Engineer: The target is a STAS domain-containing protein. Its site is a face of beta strands with the adjoining loops, and the starting design is an 86-residue minibinder.

Target: MRDNDLRPVITASWPPPPAGHGLKRGTDGLVLAELHGEIDLATAHQLRSWLDSLVALAAPAYVVDLRPVSFVDSTGLNLLLRLRRRVLEGGGTFSVLCAPDTRRLLWAHGTLDVFDPATPCEEPAGG

Starting binder: MKKYKASVVYVDDSEPDYVIVIVKVTYDGKAKFKIFQVNKDGSVELLNGELSPVMLKIAEFVKDNIEEIKKATKNGEKFKPFEIED

The predicted pose of the binder on its target:
Amino acid sequence: MRDNDLRPVITASWPPPPAGHGLKRGTDGLVLAELHGEIDLATAHQLRSWLDSLVALAAPAYVVDLRPVSFVDSTGLNLLLRLRRRVLEGGGTFSVLCAPDTRRLLWAHGTLDVFDPATPCEEPAGG
Amino acid sequence: MKKYKASVVYVDDSEPDYVIVIVKVTYDGKAKFKIFQVNKDGSVELLNGELSPVMLKIAEFVKDNIEEIKKATKNGEKFKPFEIED
Repeated sequence: MRDNDLRPVITASWPPPPAGHGLKRGTDGLVLAELHGEIDLATAHQLRSWLDSLVALAAPAYVVDLRPVSFVDSTGLNLLLRLRRRVLEGGGTFSVLCAPDTRRLLWAHGTLDVFDPATPCEEPAGG
Repeated sequence: MKKYKASVVYVDDSEPDYVIVIVKVTYDGKAKFKIFQVNKDGSVELLNGELSPVMLKIAEFVKDNIEEIKKATKNGEKFKPFEIED
């Protein structure tokens, strides 16, 4: 009965993404950051500032959409690892959405299991 | 018998060959956000984590209801939450 049909107006606190990147919201507080192009030393500074502002929202869940990303170097990976750490420290959940090529890249850098673990490490195994 | 509560929280229907559906799955007061890909050929994949028996049931439910899920999102409505037993 409390499902309001008011369309939410973006109510000020959502920091706009840098040019070329996107921000989407799901229900239940889900924040989805869409990253595009190359994430590397040359591009990372603007992204870091913006991603830090998203963490400040203290959302319960963050998904980073890497499907539009064509390249990630060690600087870009460190940016994503920093984001994950800060989200988890704030009590939220963190996931990435990858295309197959992006998954191979994360695997090659040894980070695939960090971003897409087979078993969530923070959840009790039943006991 | 374990009961899992599930709620569709995000739908990306922008790609011609698949739809992304993110489901908040709650069990024992804890929530996980699971990402499913429903392909044009009718298959469904879980993109983050292990495809356990309960996740398979959720994936099948999402696949079987994909048109209603897409319609609800297009209309600005939340698809009704559902429960899955394991």

Analyst: All structures and effects on binding here are computed estimates, untested by experiment. Binder V9 pairs its backbone with target T27, while binder Y10, I20, I22, F33 and I35 cover a nonpolar patch including target L30, L32, V63 and L97. Binder K24 and K78 form salt bridges with target D28, and binder D12 and Y18 engage target R67. Each step changes the template, the best binder so far.

Engineer: What happens to affinity with V to P at position 8 and K to E at position 78?

Analyst: Predicted affinity falls sharply. Binder loop residue 78 trades its salt bridge with target D28 for a like-charge encounter, and the binder shifts. Proline may also distort the first strand, so either change could be responsible.

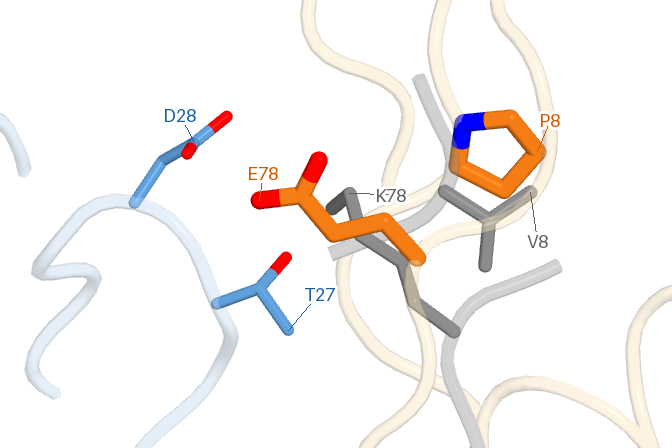
Binder changes to P8 and E78 near target T27 and D28, with old side chains gray, new ones orange and target residues blue. Each close-up shows one of several predicted models, with close polar atoms joined by dashes; a bond that most other predictions lack is treated as absent in the text.

Engineer: Does binding survive L to V at position 47 and G to R at position 49 intact?

Analyst: Yes, it is predicted to stay intact. Both loop positions start at the fringe of the interface. Binder R49 now rests against target D116, while binder N48 loses its hydrogen bond to target S95. With no clear gain, the template stays.

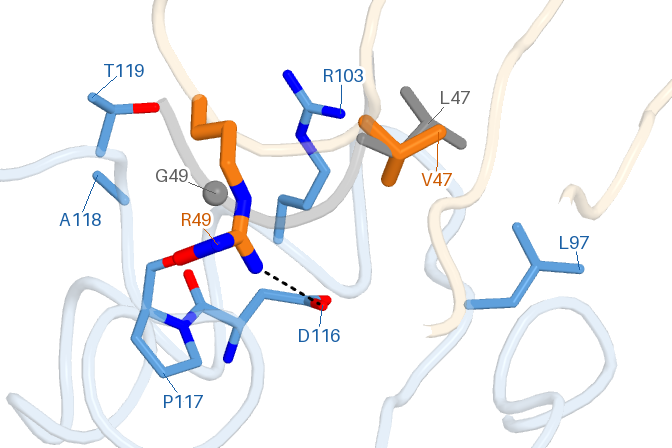
Changes to V47 and R49 near target L97, R103 and D116, with the old binder overlaid on the new pose.

Engineer: Should I prioritize Y to K at position 10 with K to N at position 30?

Analyst: No, modelled binding falls steeply. In the first strand, binder Y10 lies across target K24, G26, L30 and L32, whereas lysine keeps only L32. Binder position 30 makes no lasting contact, so the missing ring is the likelier cause.

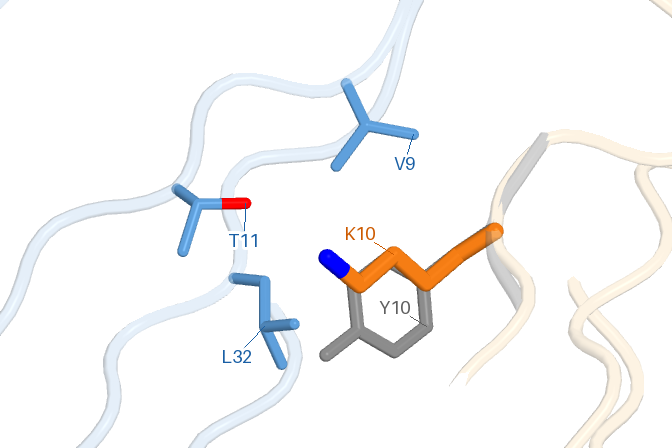
The change to K10 near target V9, T11 and L32, with the old binder overlaid on the new pose.

Engineer: Is the variant with K to R at position 32, D to G at position 41 and T to S at position 73 predicted to bind more strongly?

Analyst: Yes, it is predicted to bind far more strongly, and it becomes the template. None of these residues steadily touches the target before or after, so their contacts don't explain the gain. The binder does resettle, bringing its Y18 and I20 onto target P120 and its F33 onto target T93, which suggests an indirect effect.

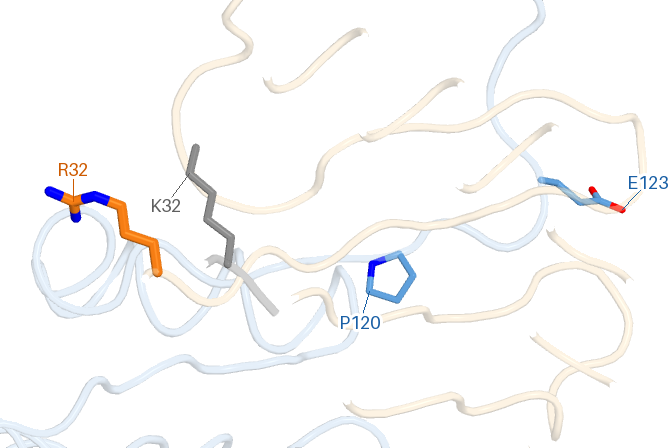
The change to R32, shown with target P120 and E123.

Engineer: Will V to T at position 9 and Y to V at position 18 let the binder engage more strongly?

Analyst: No, much less strongly in the prediction. Binder T9 keeps the backbone bond to target T27. In the second strand, however, valine loses the tyrosine's hydrogen bond to target R67 and its packing against P120 and E122, probably for lack of reach and a hydroxyl.

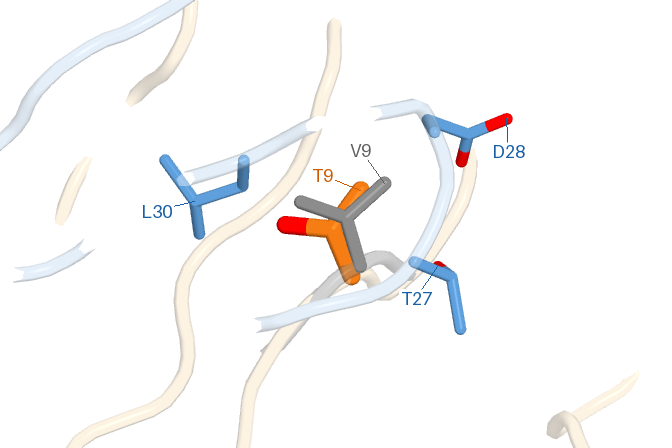
The change to T9 beside target T27, D28 and L30.

Engineer: Gain, loss or no change from E to Q at position 15 and K to R at position 78?

Analyst: Essentially no change in predicted binding. Arginine preserves the salt bridge with target D28. Glutamine removes a negative loop charge near target E122, but the pair brings no net benefit and is not kept.

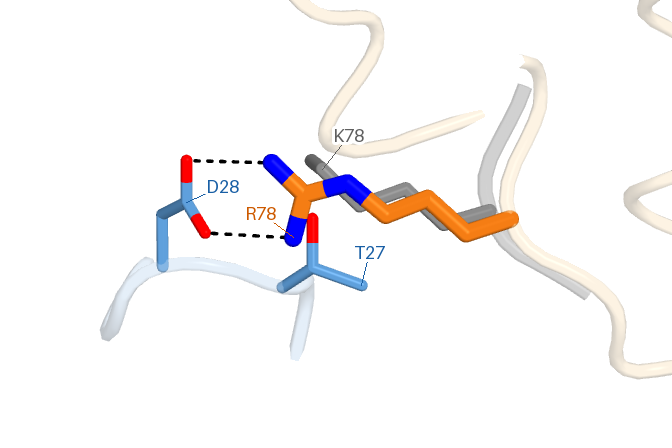
The change to R78 beside target T27 and D28.

Engineer: What happens to affinity with D to R at position 17, Q to K at position 37 and G to N at position 49?

Analyst: Computed affinity falls. Binder K37 keeps the glutamine's contacts with target P120 and C121, and binder R17 removes a like-charge pairing with target E122. Asparagine loses the glycine's backbone hydrogen bond to target D116, a possible cost that is not isolated here.

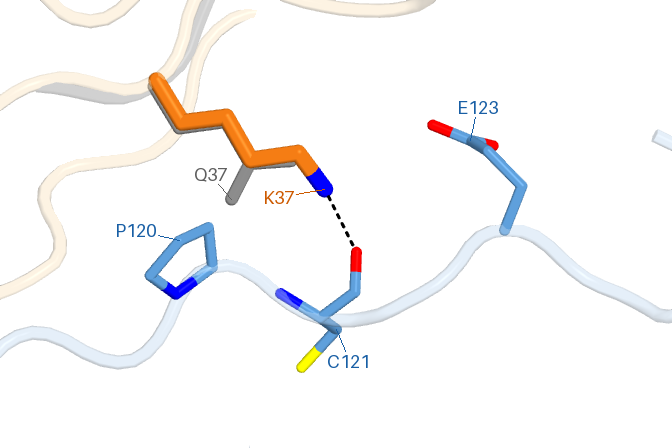
The change to K37 near target P120, C121 and E123.

Engineer: Does binding survive V to R at position 9 and D to H at position 17 intact?

Analyst: No, it is predicted to weaken greatly, although binder R9 adds a salt bridge with target D28 and binder H17 meets target E122. Binder K24 loses its packing against target D28, and binder K78 its hydrogen bond to target T27. Arginine may crowd a spot that suits compact valine.

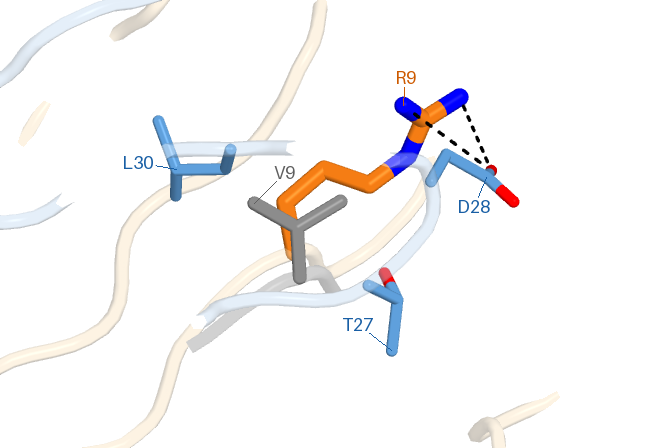
The change to R9 beside target T27, D28 and L30.

Engineer: Should I prioritize Y to L at position 10 with F to W at position 33?

Analyst: No, expected binding drops sharply. In the third strand, tryptophan adds contacts with target D28, L30 and P60, but leucine loses the tyrosine's hold on target L30. The binder moves, breaking the salt bridge from its D12 to target R67 and lifting its Y18 off target P120. Those losses may outweigh the local gains.

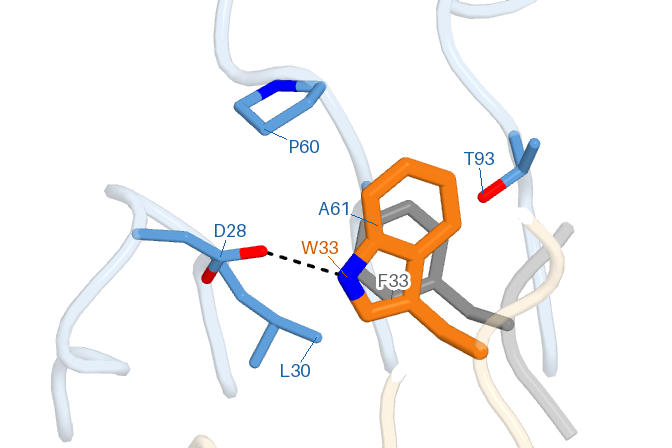
The change to W33 among target D28, L30, P60, A61 and T93.

Engineer: Is the variant with V to P at position 9 and K to P at position 78 predicted to bind more strongly?

Analyst: No, it is modelled as binding far more weakly. The backbone bond to target T27 persists, but target D28 loses its salt bridges to binder positions 24 and 78, and binder Y18 and I20 leave target P120. The rigid prolines may force this different seating.

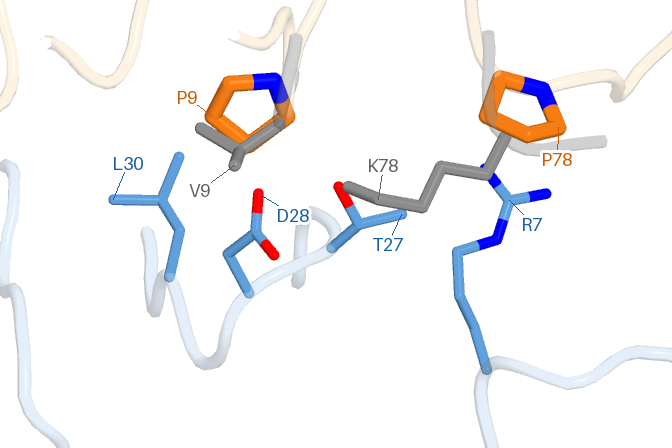
Changes to P9 and P78 near target T27, D28 and L30.

Engineer: Will N to Q at position 39 and K to T at position 78 let the binder engage more strongly?

Analyst: No, about as strongly in the prediction, so the template stays. Threonine gives up the salt bridge with target D28, while glutamine, in the third strand, gains a hydrogen bond to the backbone of target C121. Either that bridge is dispensable or the new bond compensates.

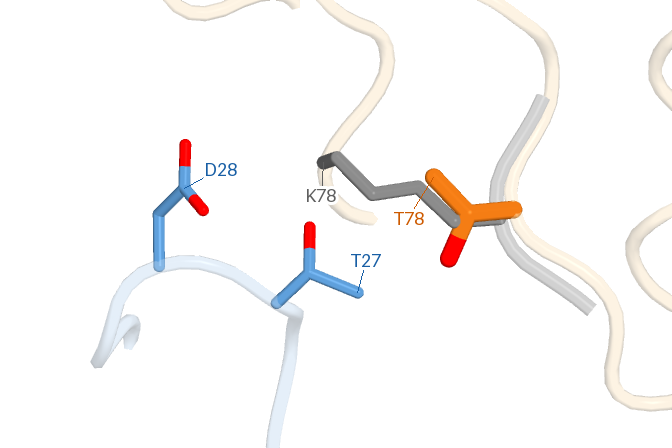
The change to T78 near target T27 and D28.

Engineer: Gain, loss or no change from Q to L at position 37 and E to M at position 45?

Analyst: A predicted loss. Binder Q37 lies against target P120 and hydrogen bonds to the backbone of C121, while leucine does neither. Methionine in the fourth strand only grazes target C121, so the missing polar side chain at 37 plausibly matters more.

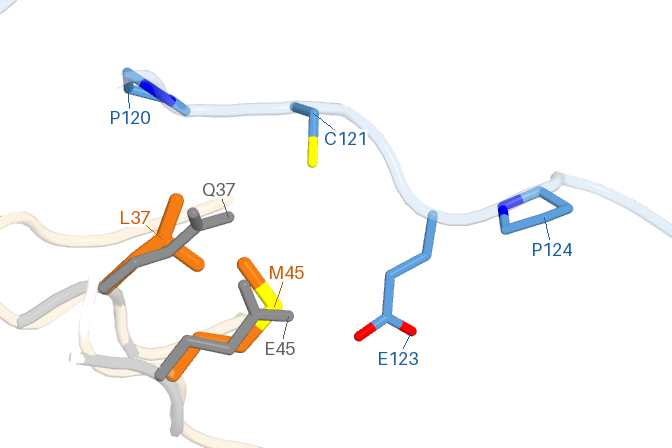
Changes to L37 and M45 near target P120, C121 and E123.

Engineer: What happens to affinity with I to L at position 35 and L to F at position 47?

Analyst: Modelled affinity falls a long way. The original strand and loop residues both touch target A118, with binder L47 also reaching target P120. Their replacements settle around target L97, and binder Y18 and I20 leave P120. Shape seems to matter even among nonpolar side chains.

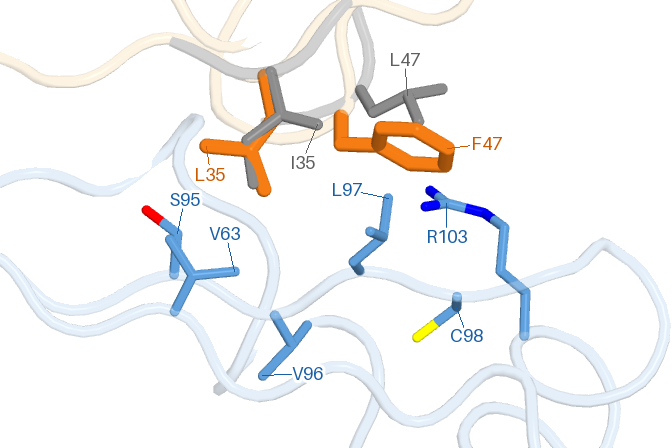
Changes to L35 and F47 near target V63, S95 and L97, with the old binder overlaid on the new pose.

Engineer: Does binding survive D to E at position 12, I to T at position 22 and E to L at position 45 intact?

Analyst: No, it is predicted to weaken severely, and the complex is too uncertain to assign new contacts. In the template, binder D12 pairs with target R67 and binder I22 sits near target L30 and V63. A longer acid or a polar threonine might fit poorly there.

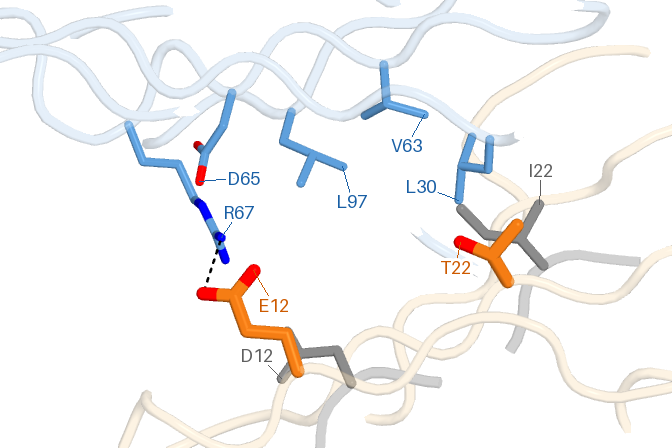
Changes to E12 and T22, shown with target L30, V63, D65 and R67.

Engineer: Should I prioritize A to G at position 31 with Q to R at position 37?

Analyst: No, predicted binding falls heavily. Arginine loses the glutamine's contacts with target P120 and C121, and glycine loses a faint touch on target T93. The binder shifts, perhaps because arginine is too bulky or glycine loosens the third strand.

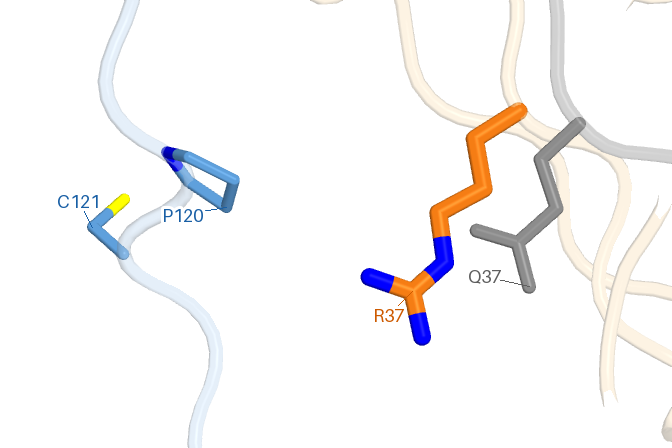
The change to R37, shown with target P120 and C121.

Engineer: Is the variant with D to E at position 12, I to V at position 20 and K to T at position 78 predicted to bind more strongly?

Analyst: No, its computed binding is much weaker. Binder E12 retains the salt bridge with target R67, but the shorter V20 leaves target P120, as do binder Y18 and Q37. Threonine loses the bridge to target D28, though it was tolerated in an earlier pairing, which points tentatively to the other changes.

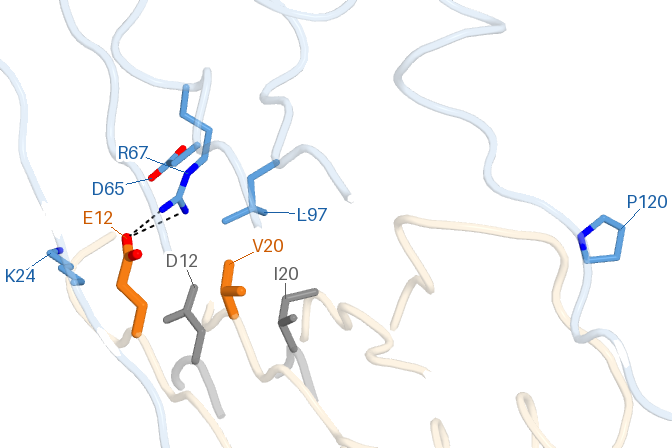
Changes to E12 and V20 near target D65, R67 and P120.

Engineer: Will D to N at position 12, I to Y at position 22 and Q to M at position 37 let the binder engage more strongly?

Analyst: No, far less strongly by prediction, and with no reliable placement on the target. Asparagine removes the charge facing target R67, tyrosine adds bulk near target L30, and methionine lacks the amide that bonds to target C121. Any of these might contribute.

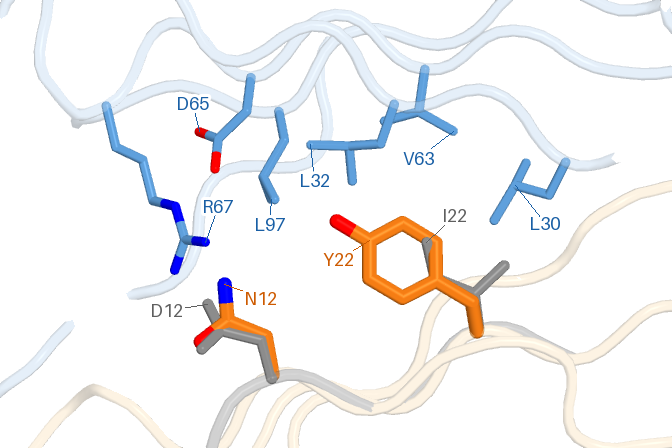
Changes to N12 and Y22 near target L30, V63 and R67, with the variant overlaid on the template's pose.

Engineer: Gain, loss or no change from E to Y at position 15 and F to W at position 33?

Analyst: A predicted gain, and this becomes the template. Tyrosine replaces a loop acid near target E122 and lies against target R67. Tryptophan keeps target A61 and T93 and extends to P60. Either could help, and the earlier loss with tryptophan now looks more attributable to the accompanying leucine at binder position 10.

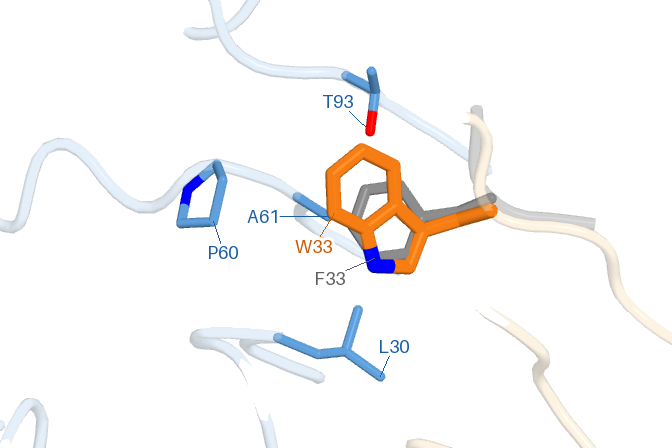
The change to W33 among target L30, P60, A61 and T93.

Engineer: What happens to affinity with V to A at position 9, K to T at position 24 and L to V at position 47?

Analyst: Predicted affinity falls sharply. Binder A9 keeps only the backbone bond to target T27, and binder T24, in the second strand, trades a salt bridge with target D28 for a hydrogen bond. Binder V47 exchanges packing against target A118 and P120 for a backbone hydrogen bond to T119. The smaller side chains probably support the pose less well.

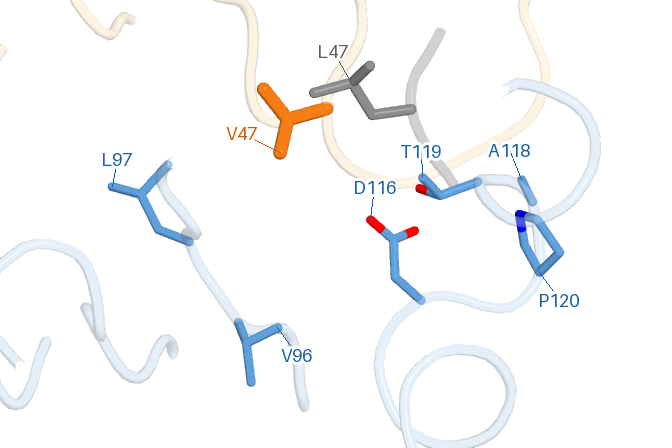
The change to V47 near target A118, T119 and P120.

Engineer: Which design is best overall?

Analyst: The template carrying Y15, R32, W33, G41 and S73. It has a confidently modelled interface and is predicted to bind far better than the start.

Final binder: MKKYKASVVYVDDSYPDYVIVIVKVTYDGKARWKIFQVNKGGSVELLNGELSPVMLKIAEFVKDNIEEIKKASKNGEKFKPFEIED

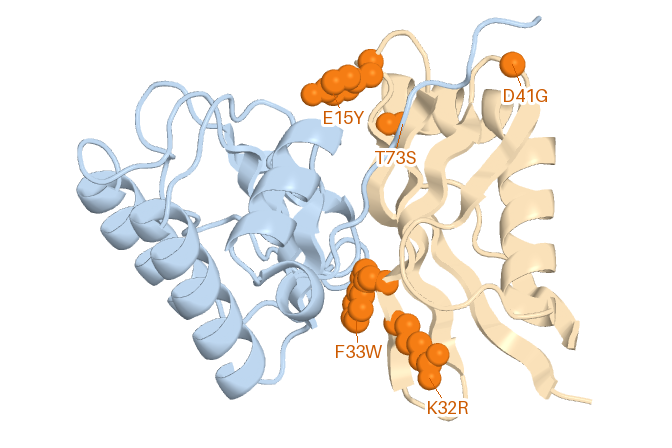
The final complex, with the target pale blue, the binder pale orange and side chains that differ from the start as orange spheres.

Engineer: What does this target want from a binder?

Analyst: Changes came in groups, so individual preferences are inferences. The predictions favor a compact binder V9 paired with target T27, an aromatic binder Y10 over target L30 and L32, and a nonpolar binder I22 nearby. They favor complementary charges, with binder D12 at target R67 and binder K24 at target D28, while binder position 78 can accept arginine or, in some settings, threonine.

They also favor tyrosines at binder positions 15 and 18 beside target R67, and a large aromatic at binder position 33 against target P60, A61 and T93. Target P120 is best surrounded by binder Y18, I20, L47 and Q37, with the glutamine bonding to the target backbone. They argue against prolines in the first strand, an acid facing target D28, trimming the packing side chains, and added contacts that come at the cost of the hold on target P120.